A binder at this site on a thioredoxin family protein from Chitinimonas faced a mixed chemical problem. Aromatic and aliphatic side chains, which favor burial, lay beside a run of aspartates, which need water or polar partners. A nanobody had to accommodate both at once. All structures and binding changes described here were model predictions, not experimental observations.

Target sequence: MTERVLLTLFGREYCGLCQQMREELHLLAPDLNLDVIWFDIDDDDAVEARYTEMVPVLTGLGDEVICFYHLDRYKLEAYLARQSLG

Starting nanobody: QVQLQESGGGLVQAGSSLRLACAATGSTSSIRLMGWYRQAPGKQRGMVAIISRRGNANYADSVKGRFTISRDNAKNTVYLQMNSLKPEDTATYYCHAFKFDFTDDGYTQDHYWGQGTQVTVSS

Backbone model:
Amino acid sequence: MTERVLLTLFGREYCGLCQQMREELHLLAPDLNLDVIWFDIDDDDAVEARYTEMVPVLTGLGDEVICFYHLDRYKLEAYLARQSLG
Amino acid sequence: QVQLQESGGGLVQAGSSLRLACAATGSTSSIRLMGWYRQAPGKQRGMVAIISRRGNANYADSVKGRFTISRDNAKNTVYLQMNSLKPEDTATYYCHAFKFDFTDDGYTQDHYWGQGTQVTVSS
């Protein structure tokens, strides 16, 4: 079984940039071995308070933000490299 | 700190229905999202359906109109009603929970997974 890297994508359903990043990550997931969890921040007041002006925001474990607004492939791959060294 | 227990899988014929359940126990008060993912042999694990605490659901395109996710917040249990099953739905189905807690200086995020329940759909 291949170990997958777990990422969380926070966004809003009616946010074009959010859906674009979501689709980009979907296309990359097989090659980069990603599990991407989608979270609509409008569905939870606590999560919305954290990210309301940052979406789309892609996070790793804990509170580490990888990138926001636009997918940053360089930052994503740097994060992934740190996970593989573990 | 959160344990997820799936049930309801099995072997069925195409066109049949199944209902999966996943109960969360432990420190469940900050679970913000629950859902179902599936993995077939040789494929990556992918989202099937997710549901927020408020009951808003999101589905993979391949299951829209056939699967329905629901949630009982009092029981910390999520359900997946799977109708019109196809052989392509054959997979191990994993329950997932997302927990989000505030700390003094920020927050923590945690993801929890069940052990999986097998769904096999024969033609």

Residues are numbered sequentially along each chain, not by an antibody scheme. Every substitution was made in the binder and judged against the current lead, initially the starting nanobody.

## Round 1: F98K

Phe98, in the binder's CDR3, rested on target Thr8, Phe10 and Phe39. If tested, F98K was expected to come out level with the current lead, and it was not kept. The lysine still touched target Phe39 and hydrogen-bonded to Thr8, perhaps offsetting the lost ring contact with Phe10.

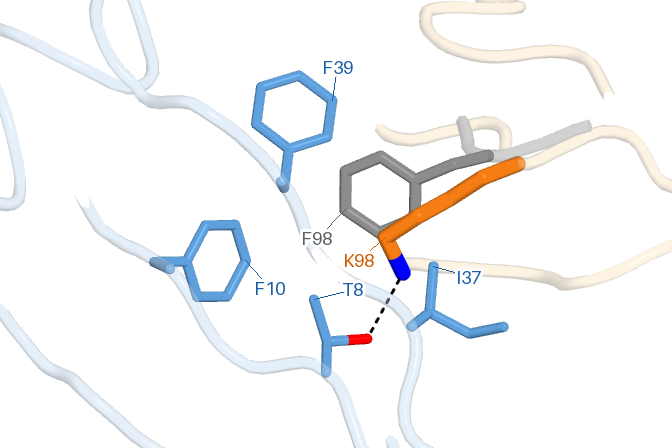
F98K, with the old side chain in gray, the new one in orange, and target Thr8, Phe10, Ile37 and Phe39 in blue. These views use one predicted model apiece and draw its polar contacts as dashes; the text counts only contacts that most of the models share.

## Round 2: R53L/Y107D/H111F

Binder Arg53, in CDR2, grazed target Asp44. In CDR3, Tyr107 contacted target Arg50, Tyr51 and Asp63, while His111 met Leu6, Ile37 and Thr8. Predicted affinity was compromised, and the set was dropped. No reliable complex emerged, so neither new contacts nor individual blame could be assigned.

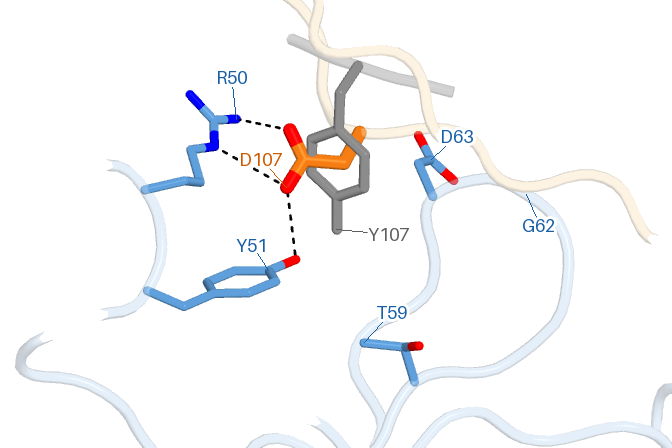
Y107D with target Arg50, Tyr51 and Asp63.

## Round 3: N56D

Binder Asn56, in CDR2, hydrogen-bonded to target Asp43. N56D appeared inconsequential for predicted binding and was not adopted. The aspartate stayed against target Asp43, replacing the bond with a close approach of like charges. The contacts did not explain why this cost so little.

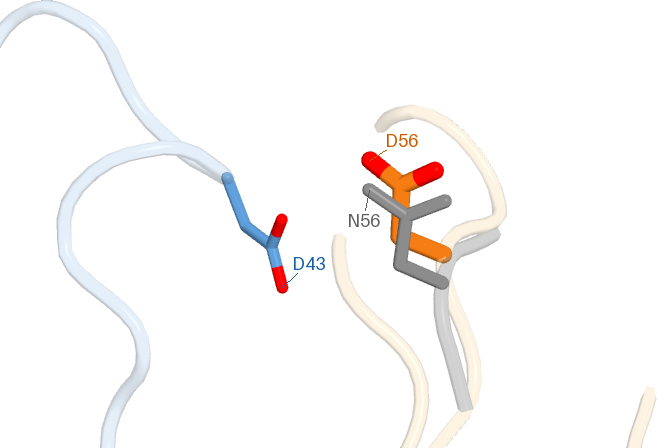
N56D beside target Asp43.

## Round 4: N58D

Binder Asn58, also in CDR2, hydrogen-bonded to target Glu13 and Arg22. The computed consequence of N58D was preserved binding, leaving the current lead in place. A salt bridge to target Arg22 replaced those bonds, apparently an even trade.

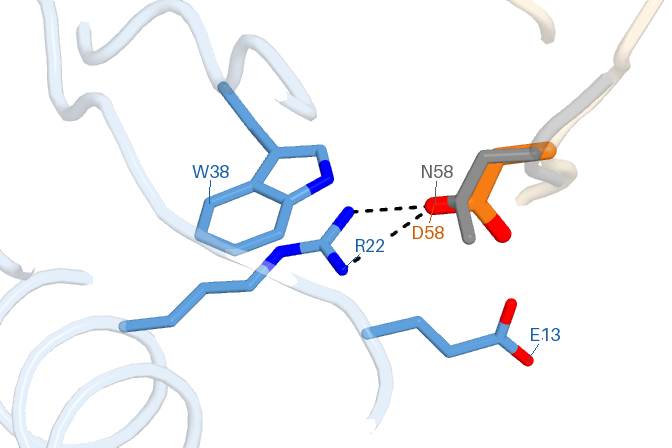
N58D with target Glu13, Arg22 and Trp38.

## Round 5: R32F

Binder Arg32, in CDR1, lay along target Phe39 and Val47 and formed a salt bridge with Asp44. R32F was predicted to fall far behind the current lead and was rejected. The model could not place this variant convincingly. Arginine probably suited the spot because its hydrocarbon stem covers nonpolar surface while its tip pairs with an acid, and phenylalanine can do only the former.

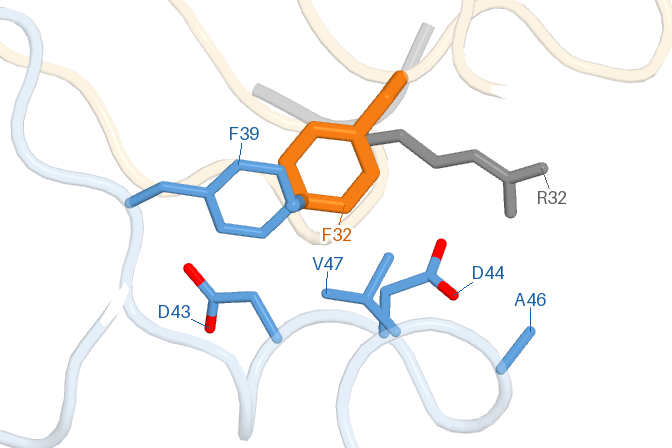
R32F with target Phe39, Asp44 and Val47.

## Round 6: Y107H

Binder Tyr107 leaned on target Arg50, Tyr51 and Asp63, hydrogen-bonding to Tyr51 and the Asp63 backbone. Predicted affinity was essentially unaltered by Y107H, which was not retained. Histidine kept the bond to target Tyr51 and contact with Asp63, suggesting that tyrosine's other interactions added little overall.

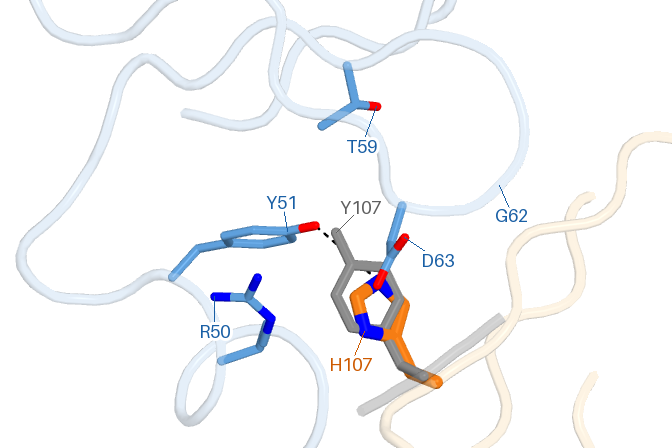
Y107H with target Arg50, Tyr51 and Asp63.

## Round 7: N58Q

Binder Asn58 still had its hydrogen bonds to target Glu13 and Arg22. N58Q appeared highly beneficial to modelled binding and became the current lead. Glutamine, one methylene longer, switched partners, lying against target Trp38 and hydrogen-bonding to its backbone. CDR3 also gained contacts with target Gly60 and Gly62. Since aspartate had made little difference here, reach probably mattered more than charge.

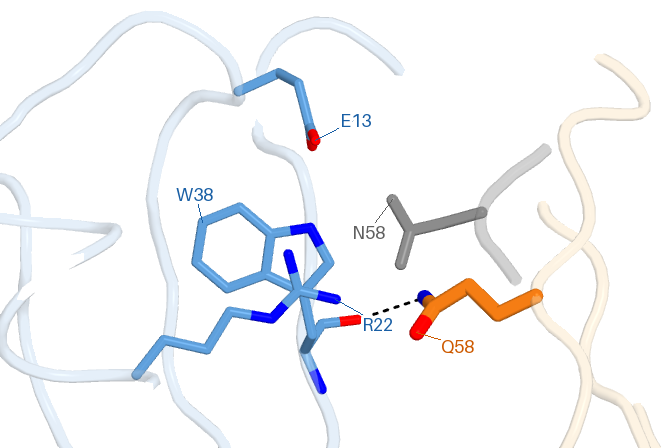
N58Q with target Glu13, Arg22 and Trp38.

## Round 8: T108Y

Binder Thr108, in CDR3, now touched target Gly62. The predicted consequence of T108Y was strengthened binding, and it was carried forward. Tyrosine met the same glycine, while binder Phe98 gained contact with target Thr8. Glycine leaves its backbone exposed, and a broad ring may have covered that surface more fully.

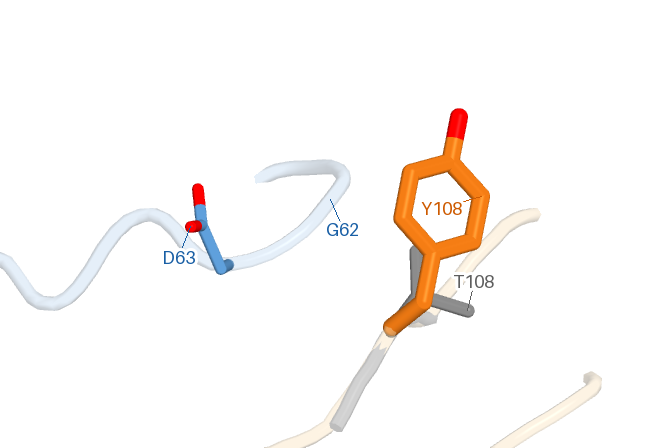
T108Y with target Gly62 and Asp63.

## Round 9: Y107T

In the current lead, binder Tyr107 contacted target Arg50 and Asp63 and hydrogen-bonded to Tyr51. If tested, Y107T was expected to come out ahead, so it was kept. Threonine retained only the target Arg50 contact, but binder Gln109 gained a hydrogen bond to target Thr8 and contact with Gly60. Removing the ring, which histidine had not done, may have let the loop settle better.

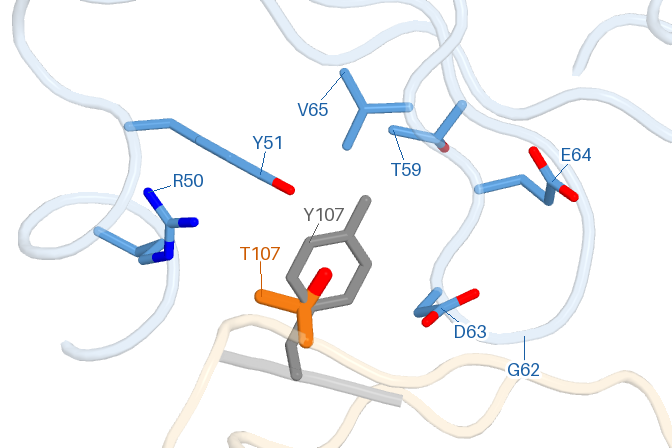
Y107T with target Arg50, Tyr51 and Asp63.

## Round 10: R53W/F102M/H111M

Binder Arg53 brushed target Asp44, while in CDR3 Phe102 covered target Ala46 and Arg50, and His111 touched Leu6. Predicted affinity was severely compromised, and the set was discarded. The replacements kept similar contacts, with Met111 also reaching target Ile37. Elsewhere, binder Gln58 lost its bond to target Trp38, and framework links to target Thr2 and Glu3 disappeared. The binder may have shifted, but no single substitution could be held responsible.

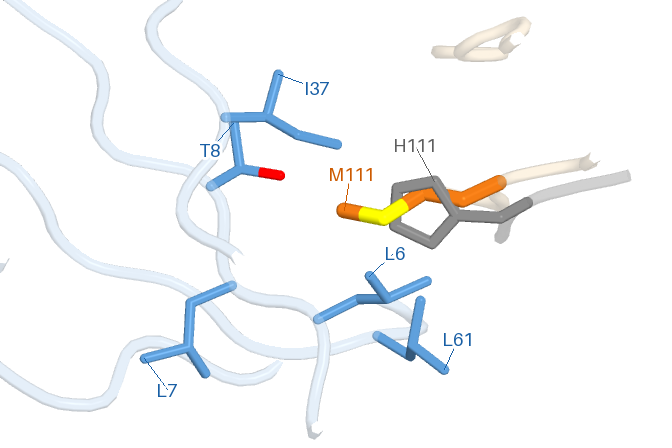
H111M with target Leu6, Thr8 and Ile37.

## Round 11: I50S

Binder Ile50, in CDR2, made only glancing contact with target Ile37. I50S appeared strongly detrimental to computed binding and was not kept. Serine found no stable partner, and the binder's framework Gln44 lost hydrogen bonds to target Thr2, Arg4 and Asn33. The isoleucine may have supported the shape of the binding face, since its direct contact seemed too small to explain the loss.

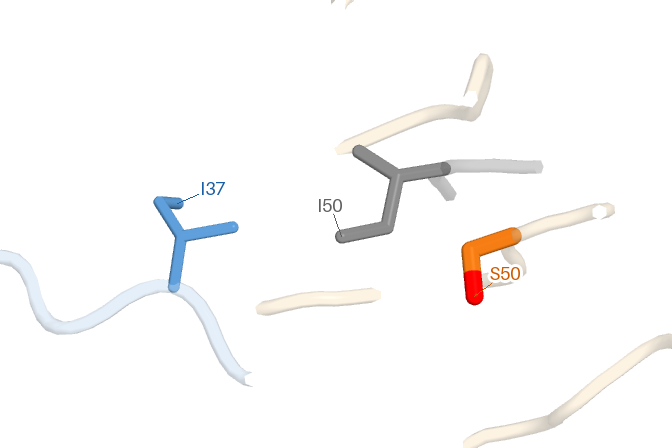
I50S near target Ile37.

## Round 12: F102I/G106S/Q109L

All three positions lay in the binder's CDR3. Phe102 covered target Ala46 and Arg50, Gly106 skimmed Arg50, and Gln109 hydrogen-bonded to target Thr8, Thr59 and the backbone of Gly60 and Gly62. The modelled consequence was strengthened binding, and all three entered the current lead.

Ile102 added target Val47 to its contacts, while Ser106 had no lasting partner. Leu109 gave up the side-chain hydrogen bonds but met target Phe10 and kept the backbone bond to Gly62. Better nonpolar fit was a plausible reason, though the credit belonged to the set.

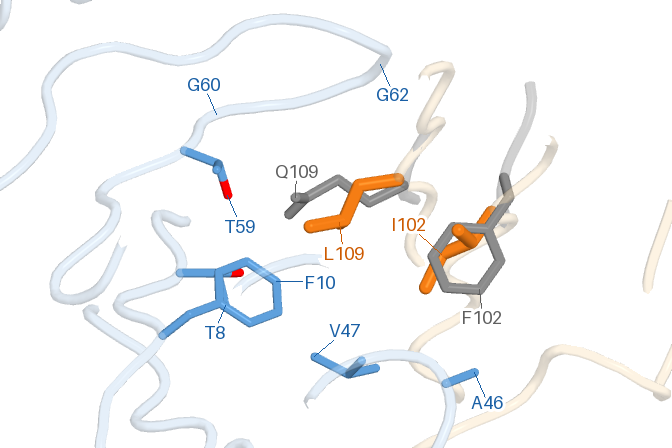
Q109L and F102I with target Phe10, Ala46, Val47 and Gly62.

## Round 13: R54K

Binder Arg54, in CDR2, lay against target Asp43, hydrogen-bonded to the Asp42 backbone and formed a salt bridge with Asp45. R54K was predicted to finish level with the current lead and was not adopted. Lysine reproduced these interactions, suggesting that arginine's guanidinium group was dispensable.

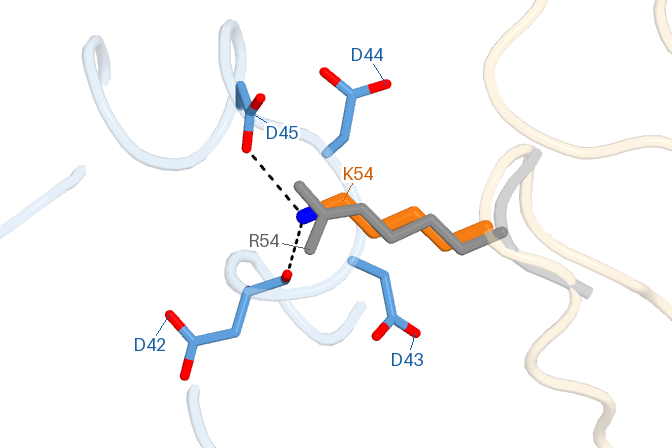
R54K with target Asp42, Asp43 and Asp45.

## Round 14: R54N

This substitution removed the positive charge with which binder Arg54 engaged target Asp45. Predicted affinity remained about the same, and arginine stayed. Asparagine lost the salt bridge but hydrogen-bonded to the side chain and backbone of target Asp43. A neutral hydrogen-bond donor evidently could serve this acidic patch about as well as a cation.

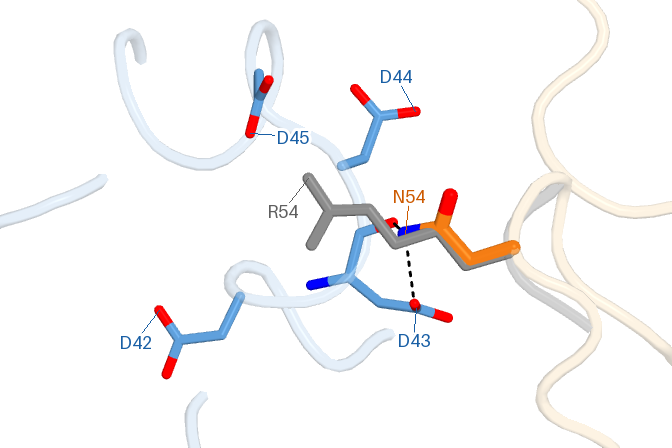
R54N with target Asp42, Asp43 and Asp45.

## Round 15: F100D

Binder Phe100, in CDR3, nestled among target Phe10, Val47 and Tyr51. F100D appeared detrimental to predicted binding and was dropped. Aspartate hydrogen-bonded to target Tyr51 but abandoned Phe10 and Val47. That bond probably could not repay the loss of a ring from such hydrophobic surroundings.

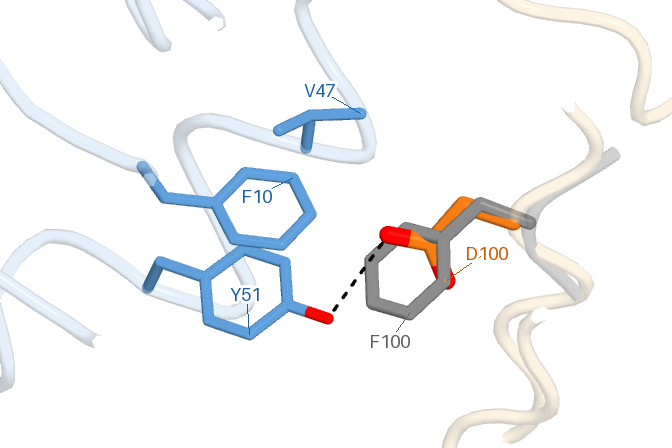
F100D with target Phe10, Val47 and Tyr51.

## Round 16: F100T

Here threonine replaced the binder ring that spanned target Phe10, Val47 and Tyr51. The computed consequence was greatly weakened binding, so Phe100 remained. Threonine scarcely reached target Val47 and lacked aspartate's bond to Tyr51. Both results suggested that this patch needed a large nonpolar side chain.

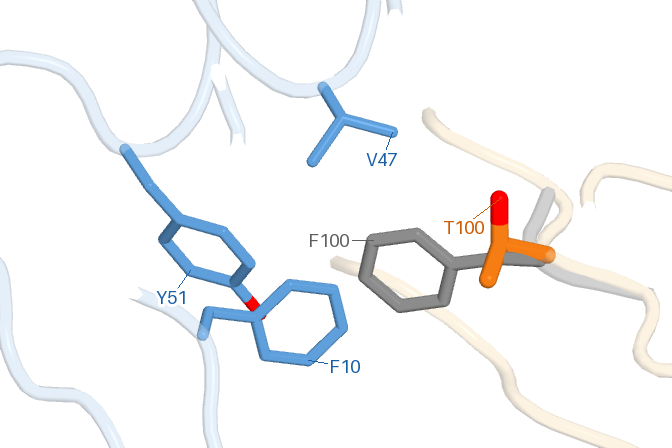
F100T with target Phe10, Val47 and Tyr51.

## Round 17: R54P

Binder Arg54 still engaged target Asp42, Asp43 and Asp45. If tested, R54P was expected to trail the current lead by a wide margin, and it was rejected. Proline touched target Asp43 but made no polar interactions. Unlike lysine and asparagine, it cannot donate a hydrogen bond, and its rigid ring may also have distorted CDR2.

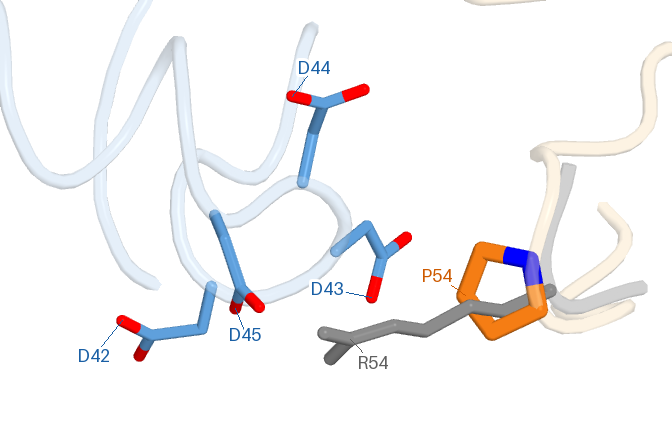
R54P with target Asp42, Asp43 and Asp45.

## Round 18: D105P

Binder Asp105, in CDR3, only grazed target Arg50. Predicted affinity fell sharply with D105P, which was discarded. Proline made no persistent target contact, while binder Arg32 lost touch with target Val47 and binder Gln44 lost bonds to target Thr2 and Asn33. The local contacts explained little, but a restricted backbone may have reshaped the loop.

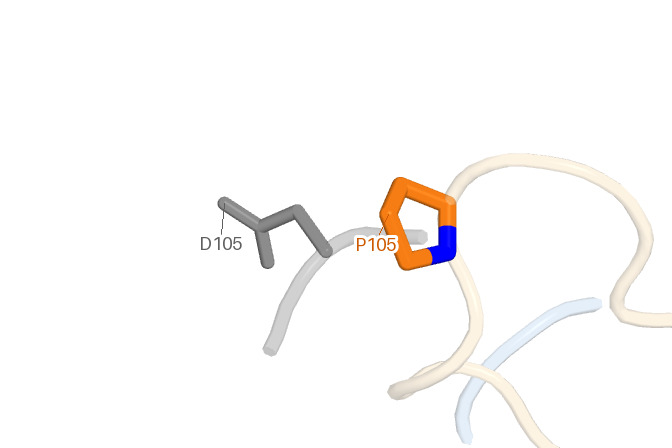
D105P, with the old binder laid onto the new pose and no target residue close enough to be drawn.

## Round 19: S52E

Binder Ser52, in CDR2, hydrogen-bonded to target Asp43. S52E appeared detrimental to modelled binding and was not kept. Glutamate reached target Phe39 and Asp40 but brought its charge close to Asp43, and binder Arg54 and Asn56 lost their bonds to target Asp42 and Asp43, respectively. Because an acid had been tolerated at binder position 56, crowding may have mattered alongside repulsion.

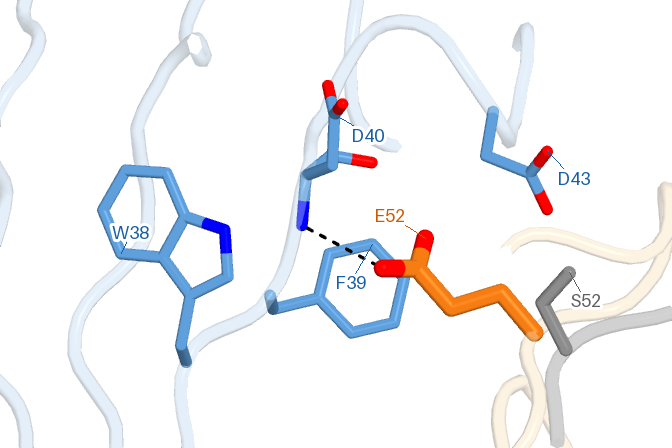
S52E with target Phe39, Asp40 and Asp43.

## The final design

The best design was the one from round 12, carrying N58Q/F102I/G106S/Y107T/T108Y/Q109L. It was predicted to bind far better than the starting nanobody, with a confidently modelled interface.

Final sequence: QVQLQESGGGLVQAGSSLRLACAATGSTSSIRLMGWYRQAPGKQRGMVAIISRRGNAQYADSVKGRFTISRDNAKNTVYLQMNSLKPEDTATYYCHAFKFDITDDSTYLDHYWGQGTQVTVSS

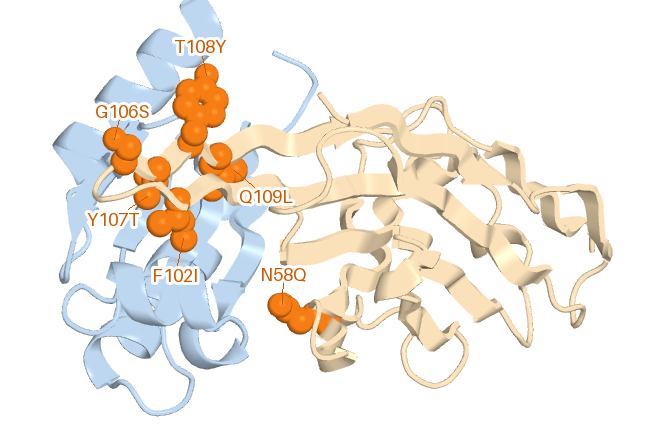
The final complex, with the target in pale blue, the binder in pale orange, and side chains that differ from the start as orange spheres.

The predictions favored nonpolar cover over target Phe10, Phe39, Val47 and Tyr51. Binder Phe100 was central to it, joined by Phe98, where lysine was tolerated, and by Ile102 and Leu109, which were tested only within a set. They also favored Gln58 reaching target Trp38, Tyr108 over target Gly62, and a compact threonine at binder position 107.

At the target's acidic loop, the predictions favored Arg32 pairing with target Asp44, a small serine at binder position 52, and a hydrogen-bond donor, charged or neutral, at 54. They disfavored phenylalanine at 32, glutamate at 52, small polar residues at 100 and proline at 54 or 105. They also disfavored shrinking binder Ile50 to serine, despite how little it touched the target.